Side-chain changes in a minibinder designed against archease

The target was the protein archease from Archaea.

Target sequence: MIMEMYEYFDVTADVGIIARGISIDELFVNSARAVFNVMANLDKIKPVKEVSFEISSNSIEELILDYLTYLLALKDIHGMLFSEFEVGIDDNNFKLRGIARGDEIKEEHEIKTEVKAITYHLMEIKKNKLWEVKFVVDV

Starting minibinder sequence: NETEELEEKLLDLIVQAYKLRQMLKEARKNKNPEKIKEVEEILEELEEGMEEVIELAKENQEEGANPEIGEQIPEVPEEIKENKEEIEELAQ

Predicted starting complex, target first:
Amino acid sequence: MIMEMYEYFDVTADVGIIARGISIDELFVNSARAVFNVMANLDKIKPVKEVSFEISSNSIEELILDYLTYLLALKDIHGMLFSEFEVGIDDNNFKLRGIARGDEIKEEHEIKTEVKAITYHLMEIKKNKLWEVKFVVDV
Amino acid sequence: NETEELEEKLLDLIVQAYKLRQMLKEARKNKNPEKIKEVEEILEELEEGMEEVIELAKENQEEGANPEIGEQIPEVPEEIKENKEEIEELAQ
């Protein structure tokens, strides 16, 4: 059985996301990929420009929410869409160093819909064979 | 530098706006009209502050770091800054 690193589920009016990773770092990365694939065709966004940042939070669930929210803000301030992500997480202290790569927004990116917020609704992080998170994005 | 300070302020305002929009969504789901009105008022003031910072950033780019304009960078309205703790409480 081949498991997808992220997938979507129906929520009335919004979009549900399930993301997975071998590590907590990869879980964050794949969550970001899922969010940006809601807004555009992720495969069309060339990773030719780079933004780096640091954030910290009070829990791992807060950290992923803050990470995804921060990426949305970086998208807006730089007029970019991102398709490649790197993170280094100190999950004992809930600190994250991140890199996001993408390009200025272009028609070739095949814009779909805007993500207006990342929500705590249905947020769950758990580990079985893989790390997994469920969350909802407001569109 | 002054341009970096403007961008950092704008980034912080944008992050706060995303958090407020999430709070608004939850307040509407819970059908809490007082919370909806409070969050909407804060969000409107925040968006006005963002527009002012953007305008100053554009003027700095076009005119090349005018010191007088830079010194007049508008701050986020004090109500928004003082309400940051309230925003976090509303997110509960």

All structures, and the direction of every shift in binding, were computed predictions that no measurement confirmed.

The first variant, E26D, shortened Glu26 in the binder's first helix, which only grazed target His121. It ranked about the same as the starting design and was not kept. Asp26 made no lasting contact, suggesting that neither acid contributed much here.

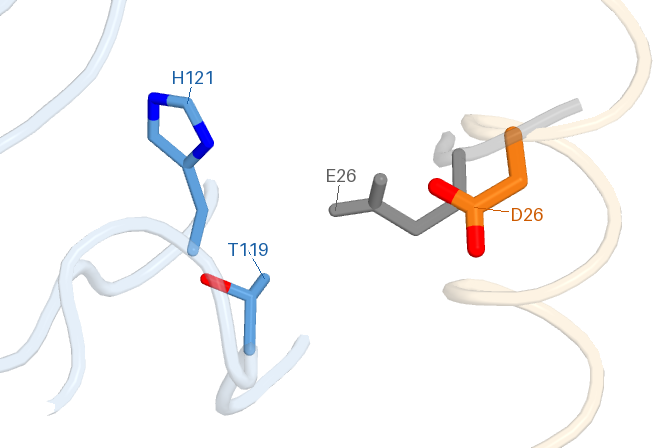
E26D beside target Thr119 and His121, with the old side chain in gray, the new one in orange and target residues in blue. Each close-up shows one of several predicted models, with close polar atoms joined by dashes; the text counts only contacts that most of the models share.

I14A trimmed Ile14, a first-helix residue that rested against target Ala73, Asp76 and Ile77. Predicted affinity was lower, and isoleucine stayed. The variant could not be placed reliably on the target, probably because alanine was too small to cover this largely nonpolar patch of helix.

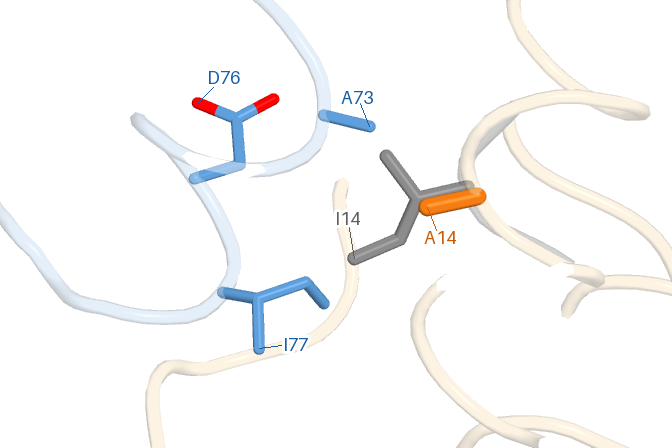
I14A with target Ala73, Asp76 and Ile77.

R21F put an aromatic ring in place of Arg21, which lightly brushed target Lys116 and Ala117 from the first helix. The variant ranked far worse than the starting design and was dropped. No dependable binding mode emerged. Arginine's sparse contacts did not explain so large a loss, although a rigid ring may have fitted poorly beside the target strand.

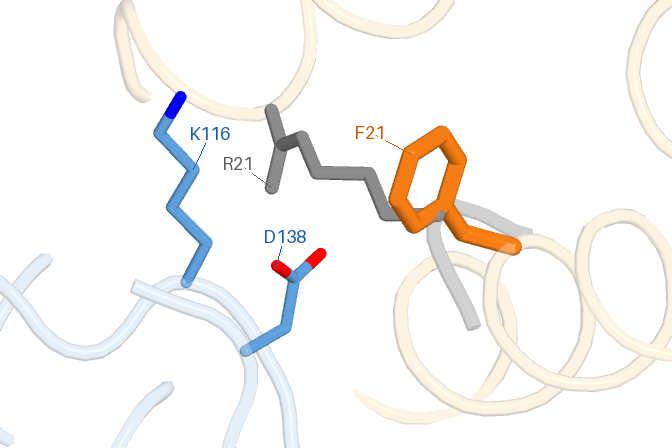
R21F with target Lys116 and Asp138.

K19D reversed the charge of Lys19, which formed a salt bridge from the first helix to target Asp66. Predicted affinity was much lower, so lysine was retained. The modelled complex was uncertain, but the change likely replaced an attraction with repulsion between acids.

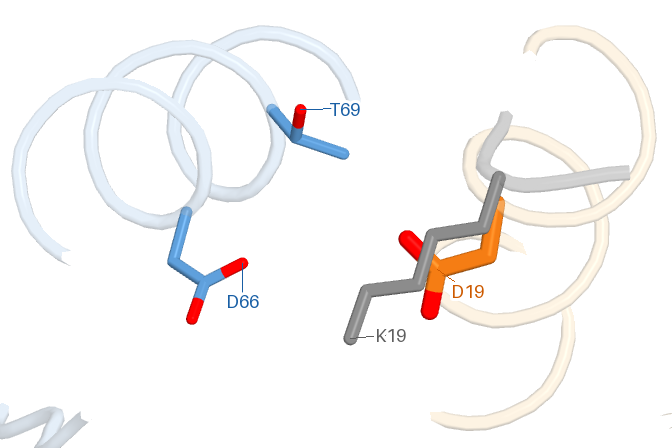
K19D, overlaid on the earlier pose, with target Asp66 and Thr69.

K25E reversed a charge farther along that helix, where Lys25 formed salt bridges with target Asp14 and Asp138 and lay against the latter. The ranking was essentially unchanged, and the starting design remained the best design so far. Glu25 still leaned on Asp138, now with its negative charge near both aspartates. Binder Gln22 gained hydrogen bonds to target Thr69 and the Ile118 backbone, and binder Tyr18 reached target Ala73. These gains may have offset the repulsion and the loss of binder Lys19's bridge to Asp66 and Gln22's contact with target Thr119.

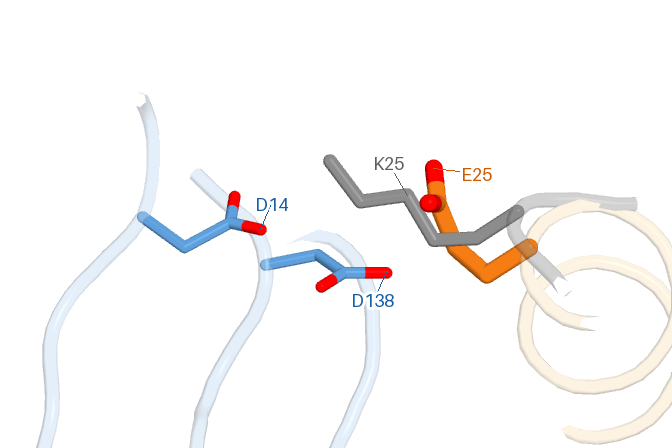
K25E with target Asp14 and Asp138.

Y18E replaced the first helix's Tyr18, which nestled among target Thr69, Leu72, Asp76 and Lys116 and hydrogen-bonded to Asp76. The result was a far poorer predicted binder and was discarded. Its position on the target was unresolved. Glutamate presumably gave up the ring's packing while bringing negative charge toward Asp76.

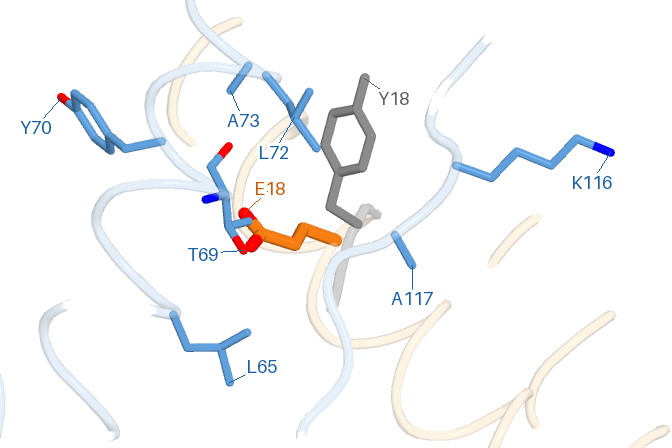
Y18E, overlaid on the earlier pose, with target Thr69, Leu72, Ala73 and Lys116.

R21W introduced tryptophan at binder Arg21, in glancing contact with target Lys116 and Ala117. It ranked far lower than the starting design and was set aside. As with phenylalanine, no reliable complex was found, suggesting that the site needed arginine's flexibility or charge.

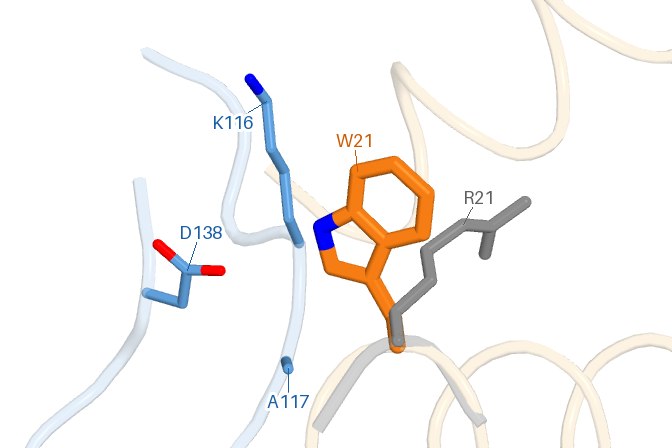
R21W, overlaid on the earlier pose, with target Lys116, Ala117 and Asp138.

Y18L exchanged binder Tyr18, the hydrogen-bond partner of target Asp76 and neighbour of Leu72, for a branched nonpolar residue. Predicted affinity was far lower, and tyrosine stayed. The variant had no well-defined placement. Because leucine added no charge, lost ring packing and hydrogen bonding were the likely causes.

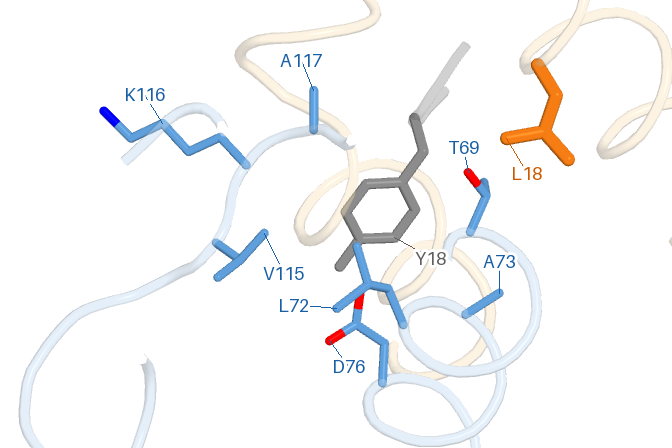
Y18L, overlaid on the earlier pose, with target Thr69, Leu72, Asp76 and Lys116.

I14E placed an acid where binder Ile14 met target Ala73, Asp76 and Ile77. This variant ranked far worse and was not pursued. No convincing arrangement was predicted, plausibly because a carboxylate suited neither the nonpolar patch nor Asp76. Together with I14A, this pointed to a need for hydrophobic bulk.

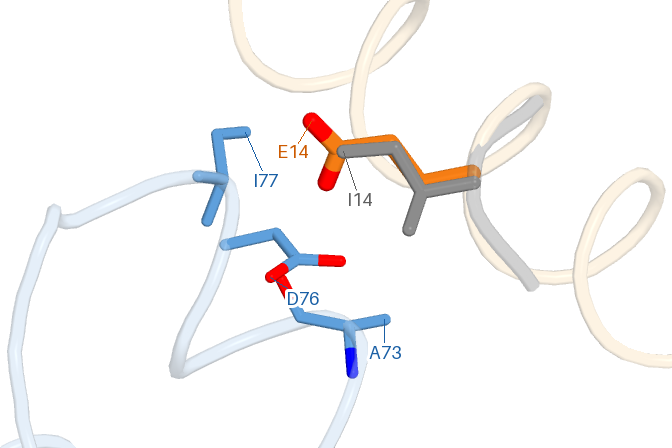
I14E, overlaid on the earlier pose, with target Ala73, Asp76 and Ile77.

K29R swapped one basic residue for another late in the first helix, where Lys29 hydrogen-bonded to His121 in a target loop. Predicted affinity was much higher, making this the best design so far, and later variants carried the change. Arg29 kept the hydrogen bond and also lay against His121. Its broad, flat guanidinium group probably offered the ring a surface that lysine lacked.

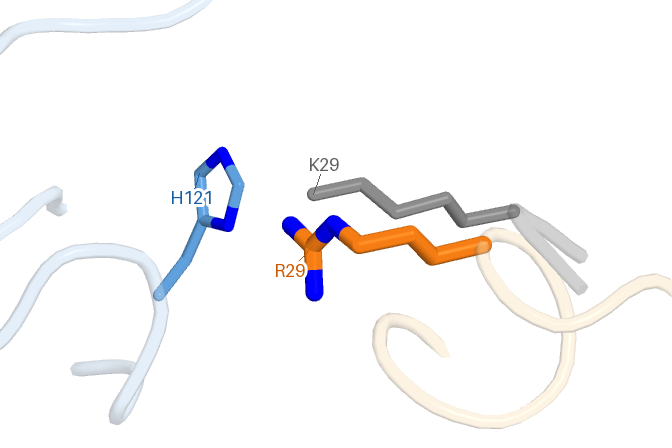
K29R with target His121.

Q72M altered Gln72 in the binder's fourth helix, which had no persistent contact with the target. It ranked about level with the K29R design and was left out. Met72 only skimmed target Ile77, while binder Arg21 lost the packing against target Lys116 that it had in that design. The added nonpolar contact was apparently too marginal to help.

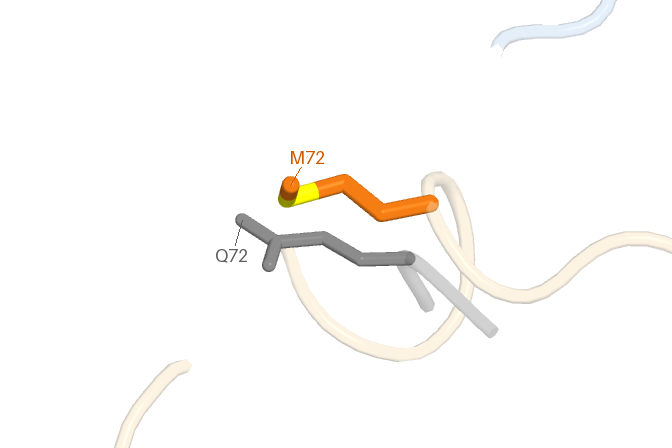
Q72M, with no target residue near enough to be drawn.

E75R reversed the charge of Glu75, a binder loop residue without a stable target partner. Predicted affinity was much the same, and the change was not adopted. Arg75 also found no partner, which probably explained the indifference to charge.

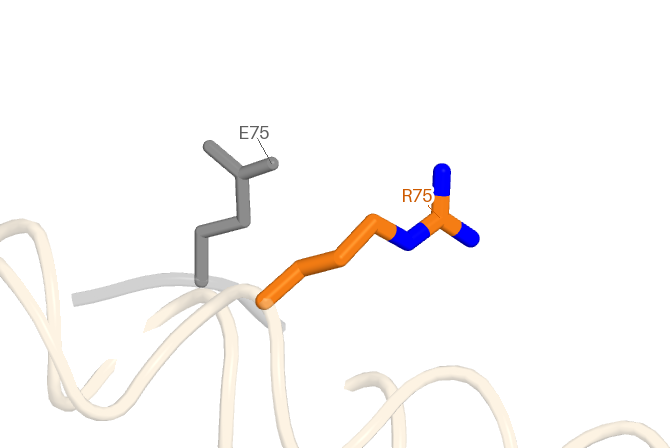
E75R, with the earlier binder overlaid on the new pose and no target residue in drawing range.

Y18M substituted a flexible nonpolar chain for binder Tyr18, which now touched target Ala73 as well as Thr69, Leu72, Asp76 and Lys116. The variant ranked far lower than the K29R design and was rejected. Its binding geometry was uncertain. Like leucine, methionine seemed unable to stand in for a flat ring bearing a hydroxyl.

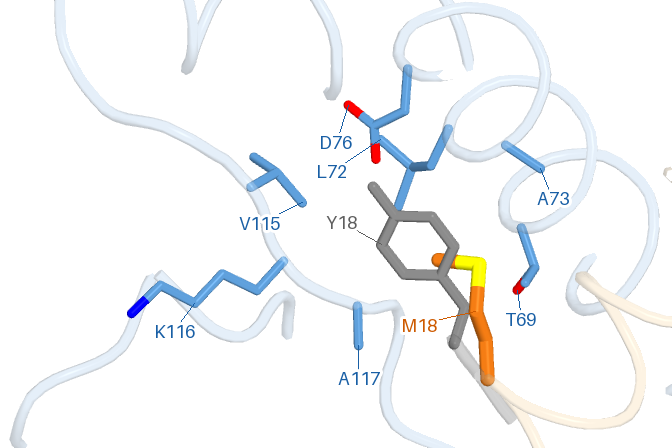
Y18M with target Thr69, Leu72, Ala73, Asp76 and Lys116.

Y18D put a short acid in place of the same tyrosine, with its ring contacts and hydrogen bond to target Asp76. It was a much poorer predicted binder and was not kept. The binder docked differently, with Asp18 against target Glu62 and near the like charges of both Glu62 and Asp66. All the replacements at this position were consistent with tyrosine anchoring the original arrangement.

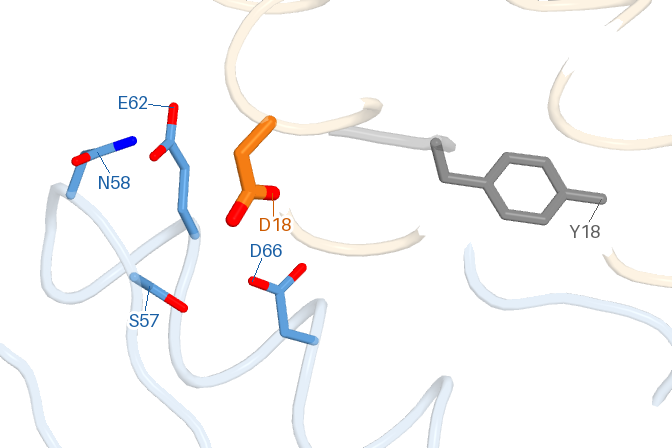
Y18D, with the earlier binder overlaid on the new pose, beside target Ser57, Asn58, Glu62 and Asp66.

R29Q introduced a neutral amide where binder Arg29 hydrogen-bonded to and rested on target His121. It ranked worse than the best design so far, and arginine was retained. Gln29 held no steady contact, probably because it lacked the reach of lysine or arginine.

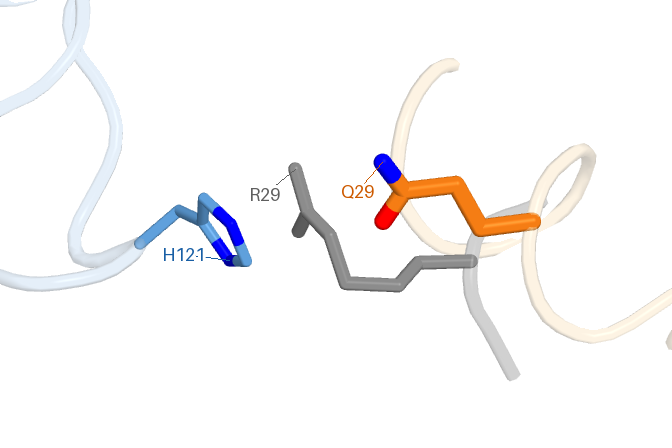
R29Q with target His121.

K25H placed an imidazole ring at binder Lys25, the salt-bridge partner of target Asp14 and Asp138. Predicted affinity was higher, and the change joined K29R in the best design so far. His25 hydrogen-bonded to Asp14 and fitted against target Thr119 and Asp138. Binder Gln22 gained a hydrogen bond to the target Ile118 backbone, while binder Arg21 lost its packing against target Lys116. Since glutamate had also been tolerated here, shape and hydrogen bonding likely mattered more than positive charge.

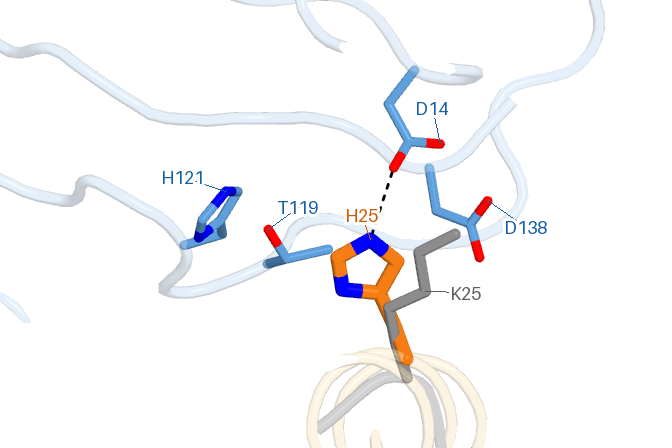
K25H with target Asp14, Thr119, His121 and Asp138.

A57I enlarged Ala57 in the binder's third helix, which made no sustained contact with the target. The variant ranked higher than the design carrying K29R and K25H, and was kept. Ile57 did not engage the target either, although binder Arg21 again settled against target Lys116. Direct contacts did not explain the gain, but the larger side chain may have adjusted packing within the binder.

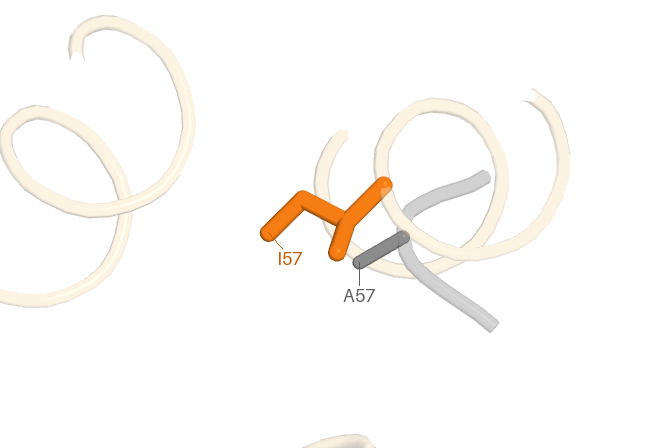
A57I, with no target residue near enough to be drawn.

The best design overall combined K25H, K29R and A57I. It ranked far better than the starting design, and its interface was predicted with confidence.

Final minibinder sequence: NETEELEEKLLDLIVQAYKLRQMLHEARRNKNPEKIKEVEEILEELEEGMEEVIELIKENQEEGANPEIGEQIPEVPEEIKENKEEIEELAQ

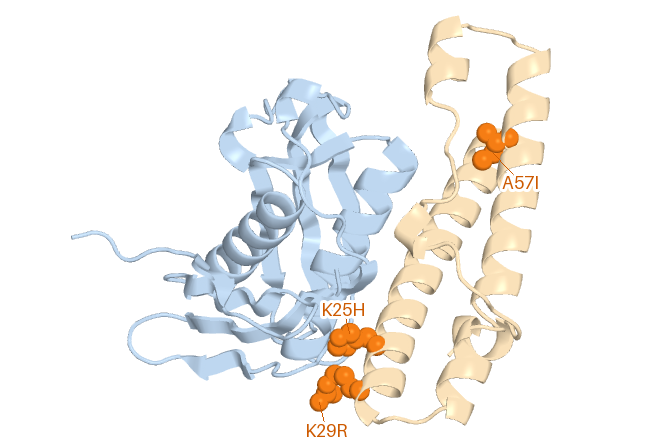
The final complex, with the target in pale blue, the binder in pale orange and the side chains from K25H, K29R and A57I as orange spheres.

The predictions favored a binder whose first helix carried the interface. At one end, hydrophobic Leu10, Leu11, Ile14 and Val15 covered target Tyr70, Ala73, Leu74 and Ile77. In the middle, binder Tyr18 supplied a ring for packing and a hydroxyl for target Asp76, Lys19 a positive charge for target Asp66, and Arg21 a long, flexible chain beside target Lys116. At the other end, polar side chains that both packed and hydrogen-bonded were preferred: Gln22 at target Ile118 and Tyr120, His25 at target Asp14, Thr119 and Asp138, and especially Arg29 at target His121. Outside the interface, isoleucine was favored over alanine at binder position 57, while the changes tried at 26, 72 and 75 made little difference. The predictions argued against replacing Tyr18 with acidic or aliphatic residues, placing acids at 14 or 19, cutting Ile14 to alanine or Arg29 to glutamine, and putting large aromatic rings at 21.